User: The target is large ribosomal subunit protein uL29 from Ignavibacteria: MKMKEIKELTTEELKTALVENYEALTNLKFRNALKQEANPASIRNTRKTIARLLTVQKEREIKTQNN

The starting binder is an antibody Fv: VH: QVQLQESGPGLVKPSETLSLTCTVSGGYAKISDFYWGWIRQPPGKGLEWIGSIFSPDNTDYNPSLKSRVTISVDTSKNQFSLKMNSMTAADTAVYYCARLNIGIEIDGRDILTVTFKYWGQGTLVTVSS VL: QSALTQPPSVSGAPGQRVAISCTGSSAYISADNPVHWYQQLPRTAPKLLIYGNSKRLSGVPDRFSGSQSGTSASLVITGLQPEDEADYFCQSFASSSGVNVFGTGTKVTVL

A model of the two together, with the target as the first chain:
């Protein structure tokens, strides 16, 4: 997901999106065990999405603490 | 959250082919990074795994059903499907689609396993003349 | 004959402890083949409760616990509540064959 899309999510939707993207990352890491070819671009893109989700989540936590 | 919905005919004649589609929506992750399965449950009975699909060329089937089952996926339509040939009254059941999670860490060890975390509501298929 | 066997039913009064066994061969239950547990309320789809023998999904009350020893697994419900009345299924994945098996199912009745 791109940062613009992520910023439109509610805080509860961010939690759900994190869970789903960690599940995707786990599936991608186990592809070799399922006799599938690795997809490095998918792994990299999923890691980027997780990093963006964590960034927005942290920014909202900081803003809530300062208010 | 991801949502799954089964669709297809509720009534199938004996010897004919069942065709069901599962439509996937509402998720926050790329749909092509996930794996899919079909499970059925005869009325008042237990759950029976039918098969799982990991890619168009990588499908596992319940050995007792393998000769008459085909599972396919169409990521462009966010759909996957079940075809089951030669239906009989014993095949009357609620049919569920599901999204699989694979792999888990237990005590620092990575273990290949399958869980069925996200389920459709199920659709009753009756086989009757 | 199912590869994973459960008692057909167990019962308990509110507040009591019930345990559901799941037994099979080492092909289906072992250190390398963890057990997962599902709750099925009447006329609904199964819901994953416990995975990896003992890990609870988010939102599952801590009165539900799971364990595995040898070729057996157990789901335990403490502090039994009326809403726990449901069917419960174990499930495993035999990685050597790619086969998923559900247990025979257990009906939990709250007296």

Where do they meet?

Expert: The heavy-chain loops lie along a mostly helical stretch of the target, from about Glu13 to Gln36. Numbering is sequential along each chain. Every structure and outcome here is a computed prediction, not a measurement.

User: Evaluate the effect of heavy Asp33Ser, Phe54Ser and Ile102Val on affinity.

Expert: No discernible effect is predicted. Ser33 stays against target Ala24 and Leu28, but backbone hydrogen bonds to target Asn27 disappear at heavy 33 and 102. Ser54 and Val102 both lose target Leu34. The contacts don't explain why this costs so little.

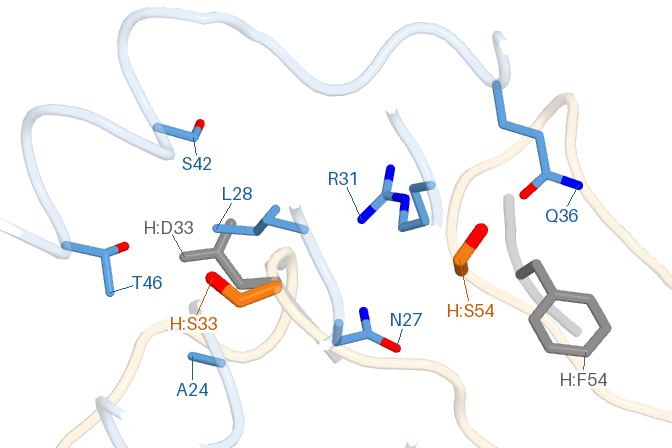
Heavy Asp33Ser and Phe54Ser near target Leu28, Arg31 and Gln36, with old side chains gray, new ones orange and target residues blue. Each close-up shows one of several predicted models, with close polar atoms joined by dashes; the text goes by what most predictions agree on, which may be fewer bonds.

User: What's the verdict on heavy Phe54Ile?

Expert: Unfavourable, with much weaker predicted binding. This CDR-H2 phenylalanine touches target Leu34 and hydrogen-bonds to Gln36 through its backbone, while the mutant has no reliable placement. Since serine is tolerated in the previous mutant, isoleucine's branched shape may be the problem.

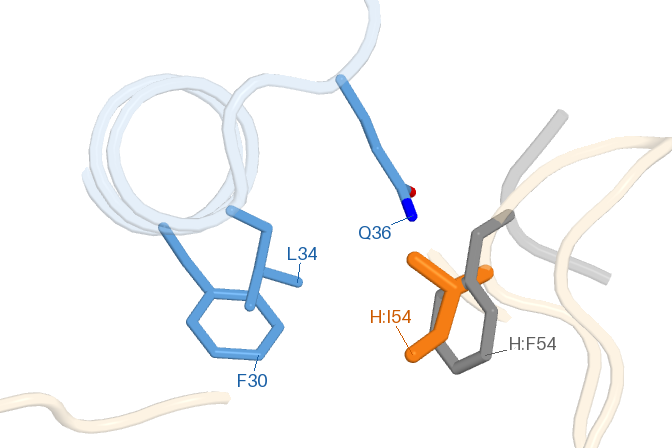
Heavy Phe54Ile beside target Phe30, Leu34 and Gln36.

User: If we introduced heavy Gly27Gln, Tyr35Phe and Ile111Lys, should we expect improvement?

Expert: No, expect a steep decline. Phe35 lacks the hydroxyl of Tyr35, which hydrogen-bonds to target Gln36, while heavy Gly27 and Ile111 only graze the target. The modelled complex is too uncertain to single out a cause.

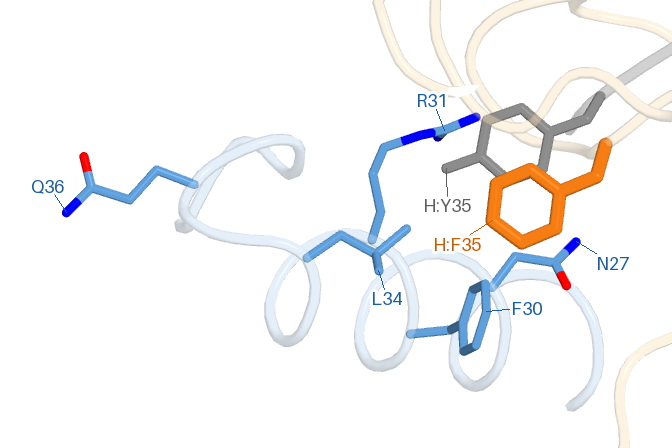
Heavy Tyr35Phe near target Asn27, Leu34 and Gln36.

User: How does heavy Asp33Glu affect affinity?

Expert: Predicted affinity falls sharply. Asp33 in CDR-H1 nestles against target Ala24 and Leu28, and the mutant finds no convincing fit. The charge is unchanged, so the extra length probably doesn't suit this spot.

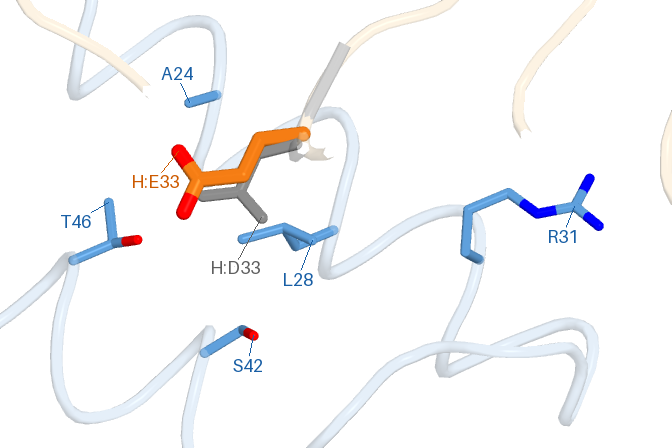
Heavy Asp33Glu near target Ala24, Leu28 and Arg31.

User: What's the verdict on heavy Phe54Gln, Gly103Phe and Ile111Leu?

Expert: Unfavourable, with weaker binding predicted. Gln54 trades target Leu34 and Gln36 for Arg31, and heavy Tyr35 also loses Leu34. Neither new CDR-H3 side chain makes lasting contact, so their hydrophobic surface apparently goes unused.

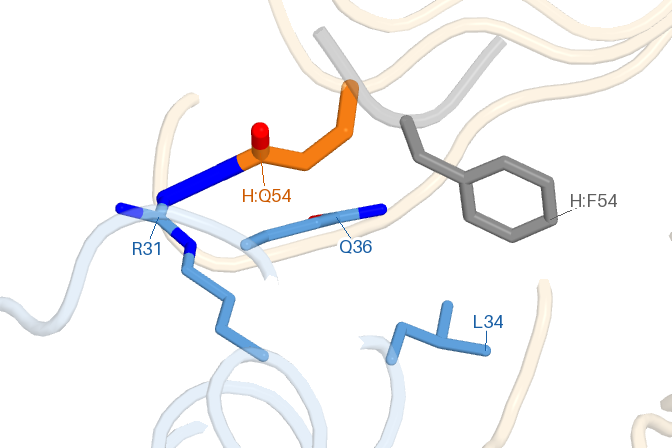
Heavy Phe54Gln near target Arg31, Leu34 and Gln36.

User: Should heavy Phe34Gly improve the binder?

Expert: No, expect a large decline. Phe34 covers target Glu23 and Ala24, and without it no dependable complex emerges. Glycine likely leaves a gap and loosens CDR-H1.

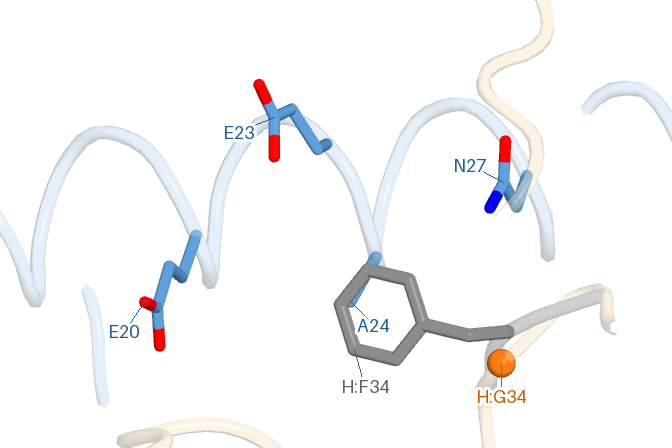
Heavy Phe34Gly beside target Glu23 and Ala24.

User: Evaluate heavy Tyr28His, Phe34Met and Tyr118Arg.

Expert: Predicted affinity decreases. His28 keeps its backbone bonds to target Glu20 and Asn21 but loses the hydrogen bond to Glu13 and contact with Thr16. Met34 still covers target Glu23 and Ala24, while Arg118 gives up tyrosine's bond to Glu23. Any of these substitutions could contribute.

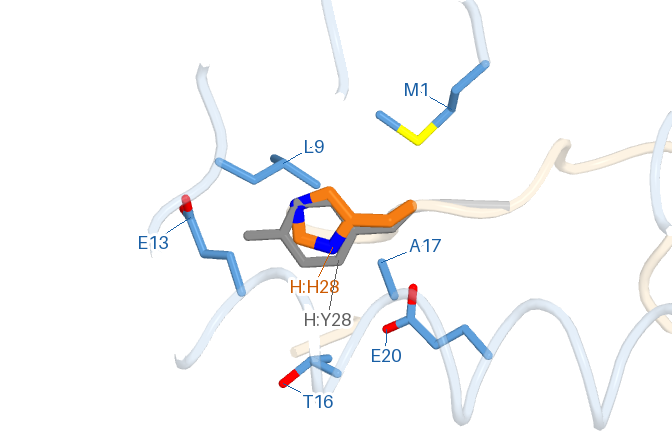
Heavy Tyr28His near target Leu9, Glu13, Thr16 and Ala17.

User: What's the verdict on heavy Leu112Phe?

Expert: Favourable: predicted binding improves, and this mutant becomes the parent sequence. In CDR-H3, Phe112 keeps leucine's contacts with target Phe30 and Leu34, though not Ala33. A broad ring plausibly suits the aromatic Phe30 better. Elsewhere, heavy Phe54 gains target Arg31, and heavy Tyr28 loses its bond to Glu13.

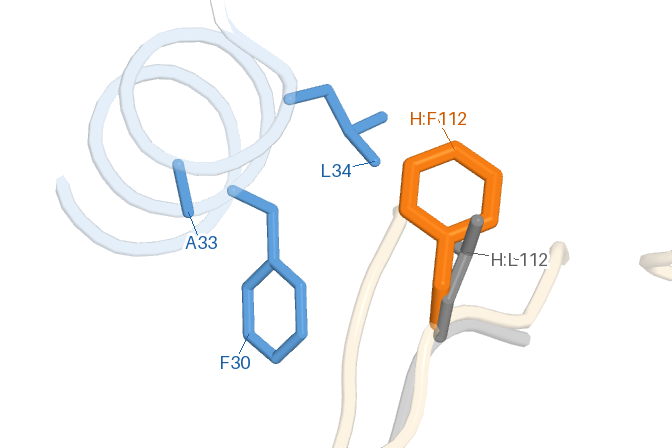
Heavy Leu112Phe beside target Phe30, Ala33 and Leu34.

User: Would heavy Phe34Leu, Gly103Phe and Lys117Leu improve on that?

Expert: No, expect a severe decline. The substitutions remove the ring over target Ala24, add bulk near Thr26 and eliminate Lys117's salt bridge to target Glu23. With no trustworthy arrangement modelled, their effects can't be separated.

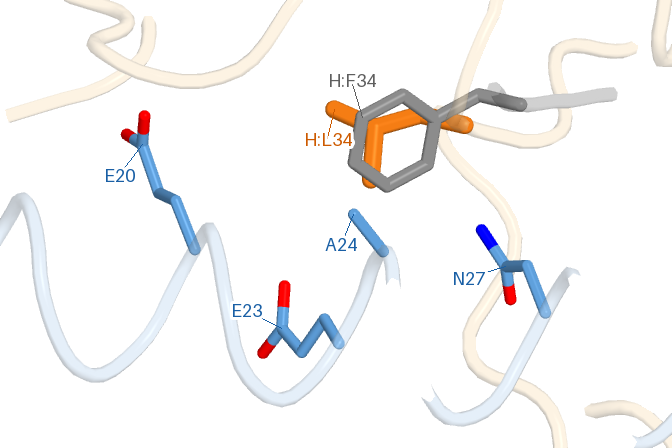
Heavy Phe34Leu beside target Glu23 and Ala24.

User: Evaluate heavy Phe34Tyr, Tyr35Thr and Tyr118Lys.

Expert: Predicted affinity is about the same. Tyr34 keeps the ring contacts and adds hydrogen bonds to target Glu23 and the Glu20 backbone. Thr35 bonds to target Asn27 and Arg31, where tyrosine bonds to Arg31 and Gln36. Lys118 loses hold of Glu23, so gains and losses may cancel.

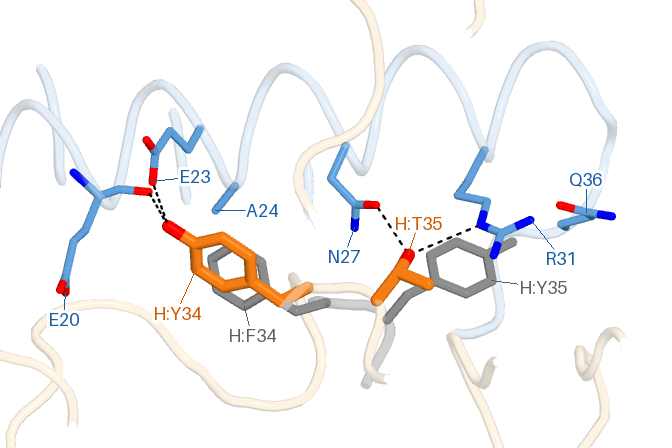
Heavy Phe34Tyr and Tyr35Thr near target Glu20, Glu23, Asn27 and Arg31.

User: What's the verdict on light Ser30Gly?

Expert: Neutral, with predicted binding unchanged. Neither residue at this CDR-L1 position engages the target, which probably explains it.

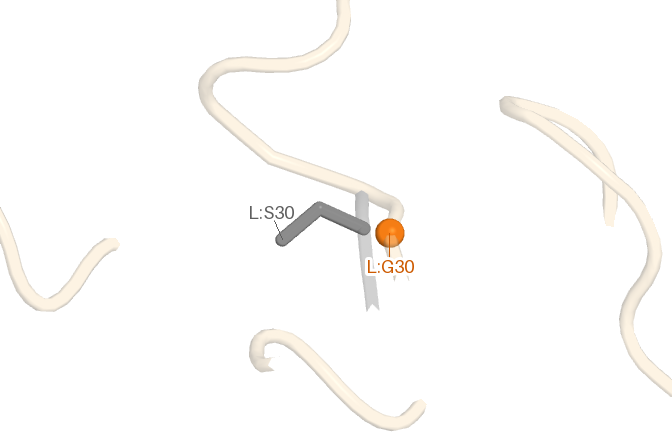
Light Ser30Gly, with no target residue close enough to draw.

User: Should we expect improvement from heavy Ala29His, Tyr35Gln and Ile102Gln?

Expert: No, expect no meaningful change. His29 touches target Glu20 as alanine does. Gln35 loses tyrosine's hydrogen bonds, while Gln102 leaves target Phe30 and bonds to Arg31 and, through its backbone, Asn27. The polar contacts seem merely redistributed, and the parent sequence stays.

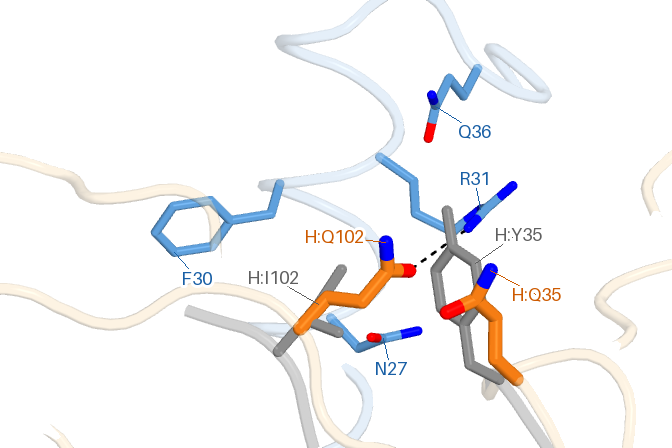
Heavy Ile102Gln and Tyr35Gln near target Asn27, Phe30 and Arg31.

User: Evaluate heavy Ala29Leu, Phe54Glu and Gly103Glu.

Expert: Predicted affinity drops steeply. Leu29 adds contact with target Asn21, Glu54 forms a salt bridge with Arg31, and Glu103 finds no partner. Meanwhile, heavy Val2 and Tyr28 lose backbone bonds to target Glu20 and Asn21 respectively. CDR-H1 may be displaced, and the new salt bridge doesn't compensate.

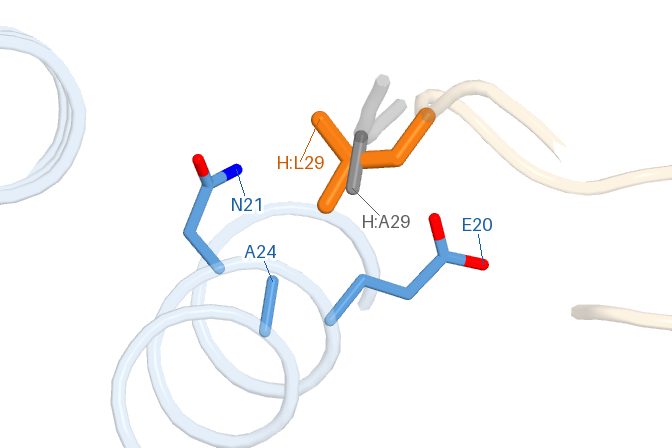
Heavy Ala29Leu beside target Glu20, Asn21 and Ala24.

User: What's the verdict on heavy Tyr35Ser and Gly103Ala with light Gly98Leu?

Expert: Favourable: binding is predicted to improve, making this the parent sequence. Ser35 hydrogen-bonds to target Asn27 in place of Arg31 and Gln36, and heavy Tyr28 regains its bond to Glu13. Heavy Ala103 makes no lasting contact, and light Leu98 just brushes target Leu34 and Lys35. A smaller residue at heavy 35 may let the loop settle, but no mutant isolates it.

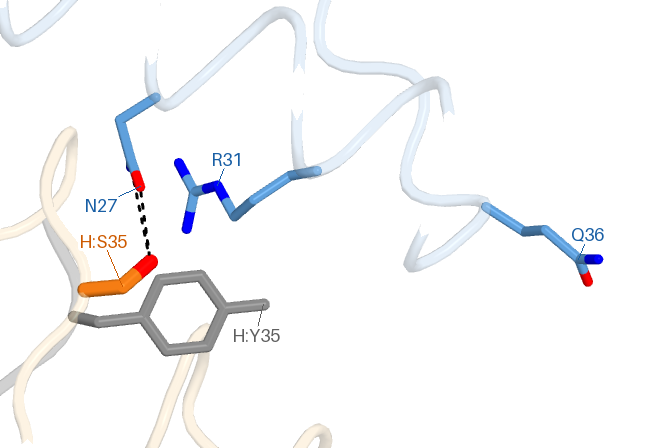
Heavy Tyr35Ser near target Asn27, Arg31 and Gln36.

User: If we introduced heavy Asp33Asn, should the binder improve?

Expert: No, expect essentially no change, so it isn't kept. Asparagine preserves the backbone bond to target Asn27 and the contact with Leu28. Given the glutamate result, size seems to matter more here than charge.

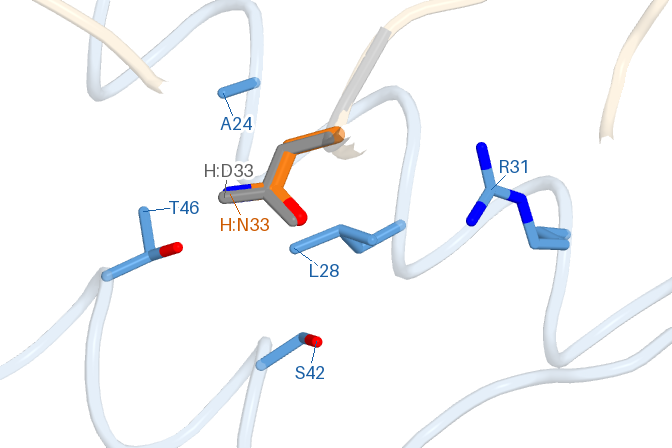
Heavy Asp33Asn near target Ala24, Leu28 and Thr46.

User: Evaluate heavy Asp33Asn together with Asp110Glu and Val114Glu.

Expert: Predicted affinity increases, and all three enter the parent sequence. Glu114 exchanges valine's contact with target Phe30 for a salt bridge to Arg31, which heavy Ser35 now also bonds in place of Asn27. Asn33 adds a hydrogen bond to target Thr46, while heavy 110 stays out of contact. Since Asp33Asn alone is neutral, the salt bridge is a plausible but unproven cause.

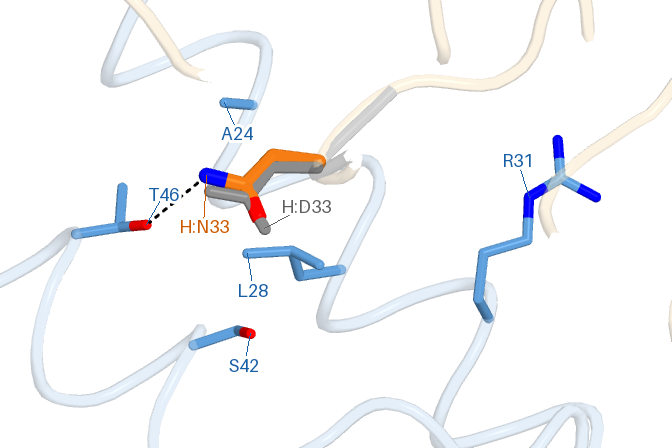
Heavy Asp33Asn near target Leu28, Arg31 and Thr46.

User: What's the verdict on heavy Tyr28Trp, Ser35Arg and Asp60Glu?

Expert: Unfavourable, with far weaker predicted binding. Trp28 covers the same surface as tyrosine but loses the hydrogen bond to target Glu13. Arg35 loses serine's bond to target Arg31 and may be repelled by it. Glu60 gives up only a faint contact with Gln36. The blame can't be apportioned.

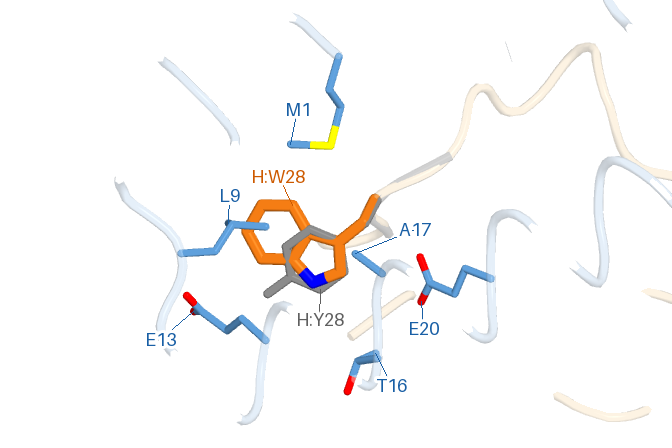
Heavy Tyr28Trp near target Met1, Leu9, Glu13 and Ala17.

User: Should we expect heavy Lys117Asn to help?

Expert: No, expect a large decline. Lys117 in CDR-H3 forms a salt bridge with target Glu23, whereas asparagine makes no stable contact. It apparently lacks the necessary reach and charge.

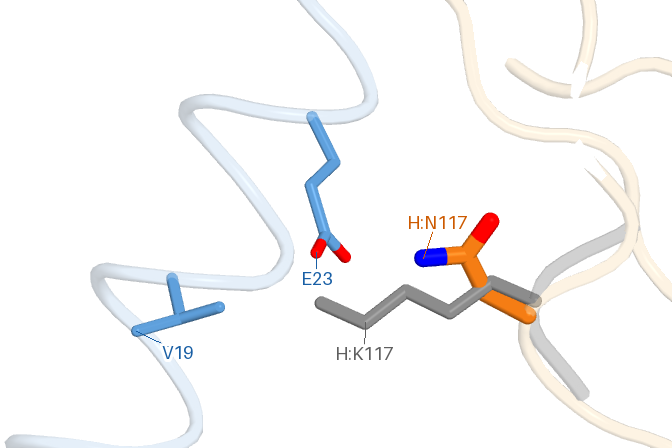
Heavy Lys117Asn near target Val19 and Glu23.

User: Which design comes out best overall?

Expert: The one with heavy Asp33Asn, Tyr35Ser, Gly103Ala, Asp110Glu, Leu112Phe and Val114Glu, plus light Gly98Leu. It is predicted to bind far better than the start, with a confidently modelled interface: VH: QVQLQESGPGLVKPSETLSLTCTVSGGYAKISNFSWGWIRQPPGKGLEWIGSIFSPDNTDYNPSLKSRVTISVDTSKNQFSLKMNSMTAADTAVYYCARLNIAIEIDGREIFTETFKYWGQGTLVTVSS VL: QSALTQPPSVSGAPGQRVAISCTGSSAYISADNPVHWYQQLPRTAPKLLIYGNSKRLSGVPDRFSGSQSGTSASLVITGLQPEDEADYFCQSFASSSLVNVFGTGTKVTVL

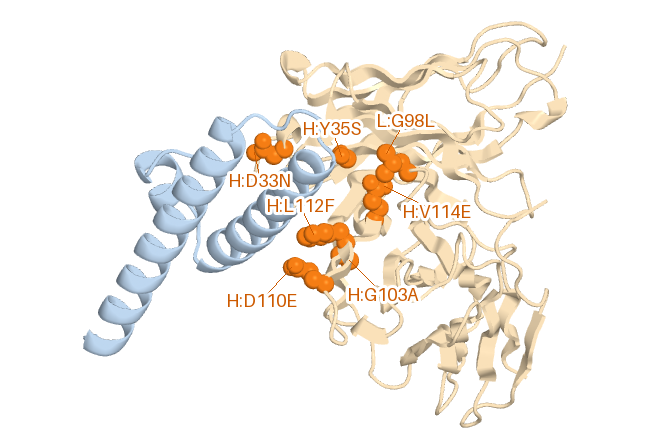
The final complex, with the target pale blue, the binder pale orange and side chains that differ from the start as orange spheres.

User: What does this target want from a binder?

Expert: The predictions favor positive charge at target Glu23, supplied by heavy Arg99 and Lys117, and hydrophobic cover for target Phe30, from heavy Phe112, heavy Ile102 and light Phe93. Around target Arg31, the best design places an acid at heavy 114 and a small polar residue at heavy 35, though neither is tested alone.

In CDR-H1, they favor tyrosine at heavy 28, spanning target Leu9 to Glu20 and bonding to Glu13, a short polar side chain at 33, and an aromatic ring at 34 over target Glu23 and Ala24. Phenylalanine remains the safest choice at heavy 54.

The clearest things to avoid, each predicted to be very costly on its own, are heavy Asp33Glu, Phe34Gly, Phe54Ile and Lys117Asn. Large residues at heavy 103 and arginine at heavy 35 also appear only in poorer mutants, though always alongside other substitutions.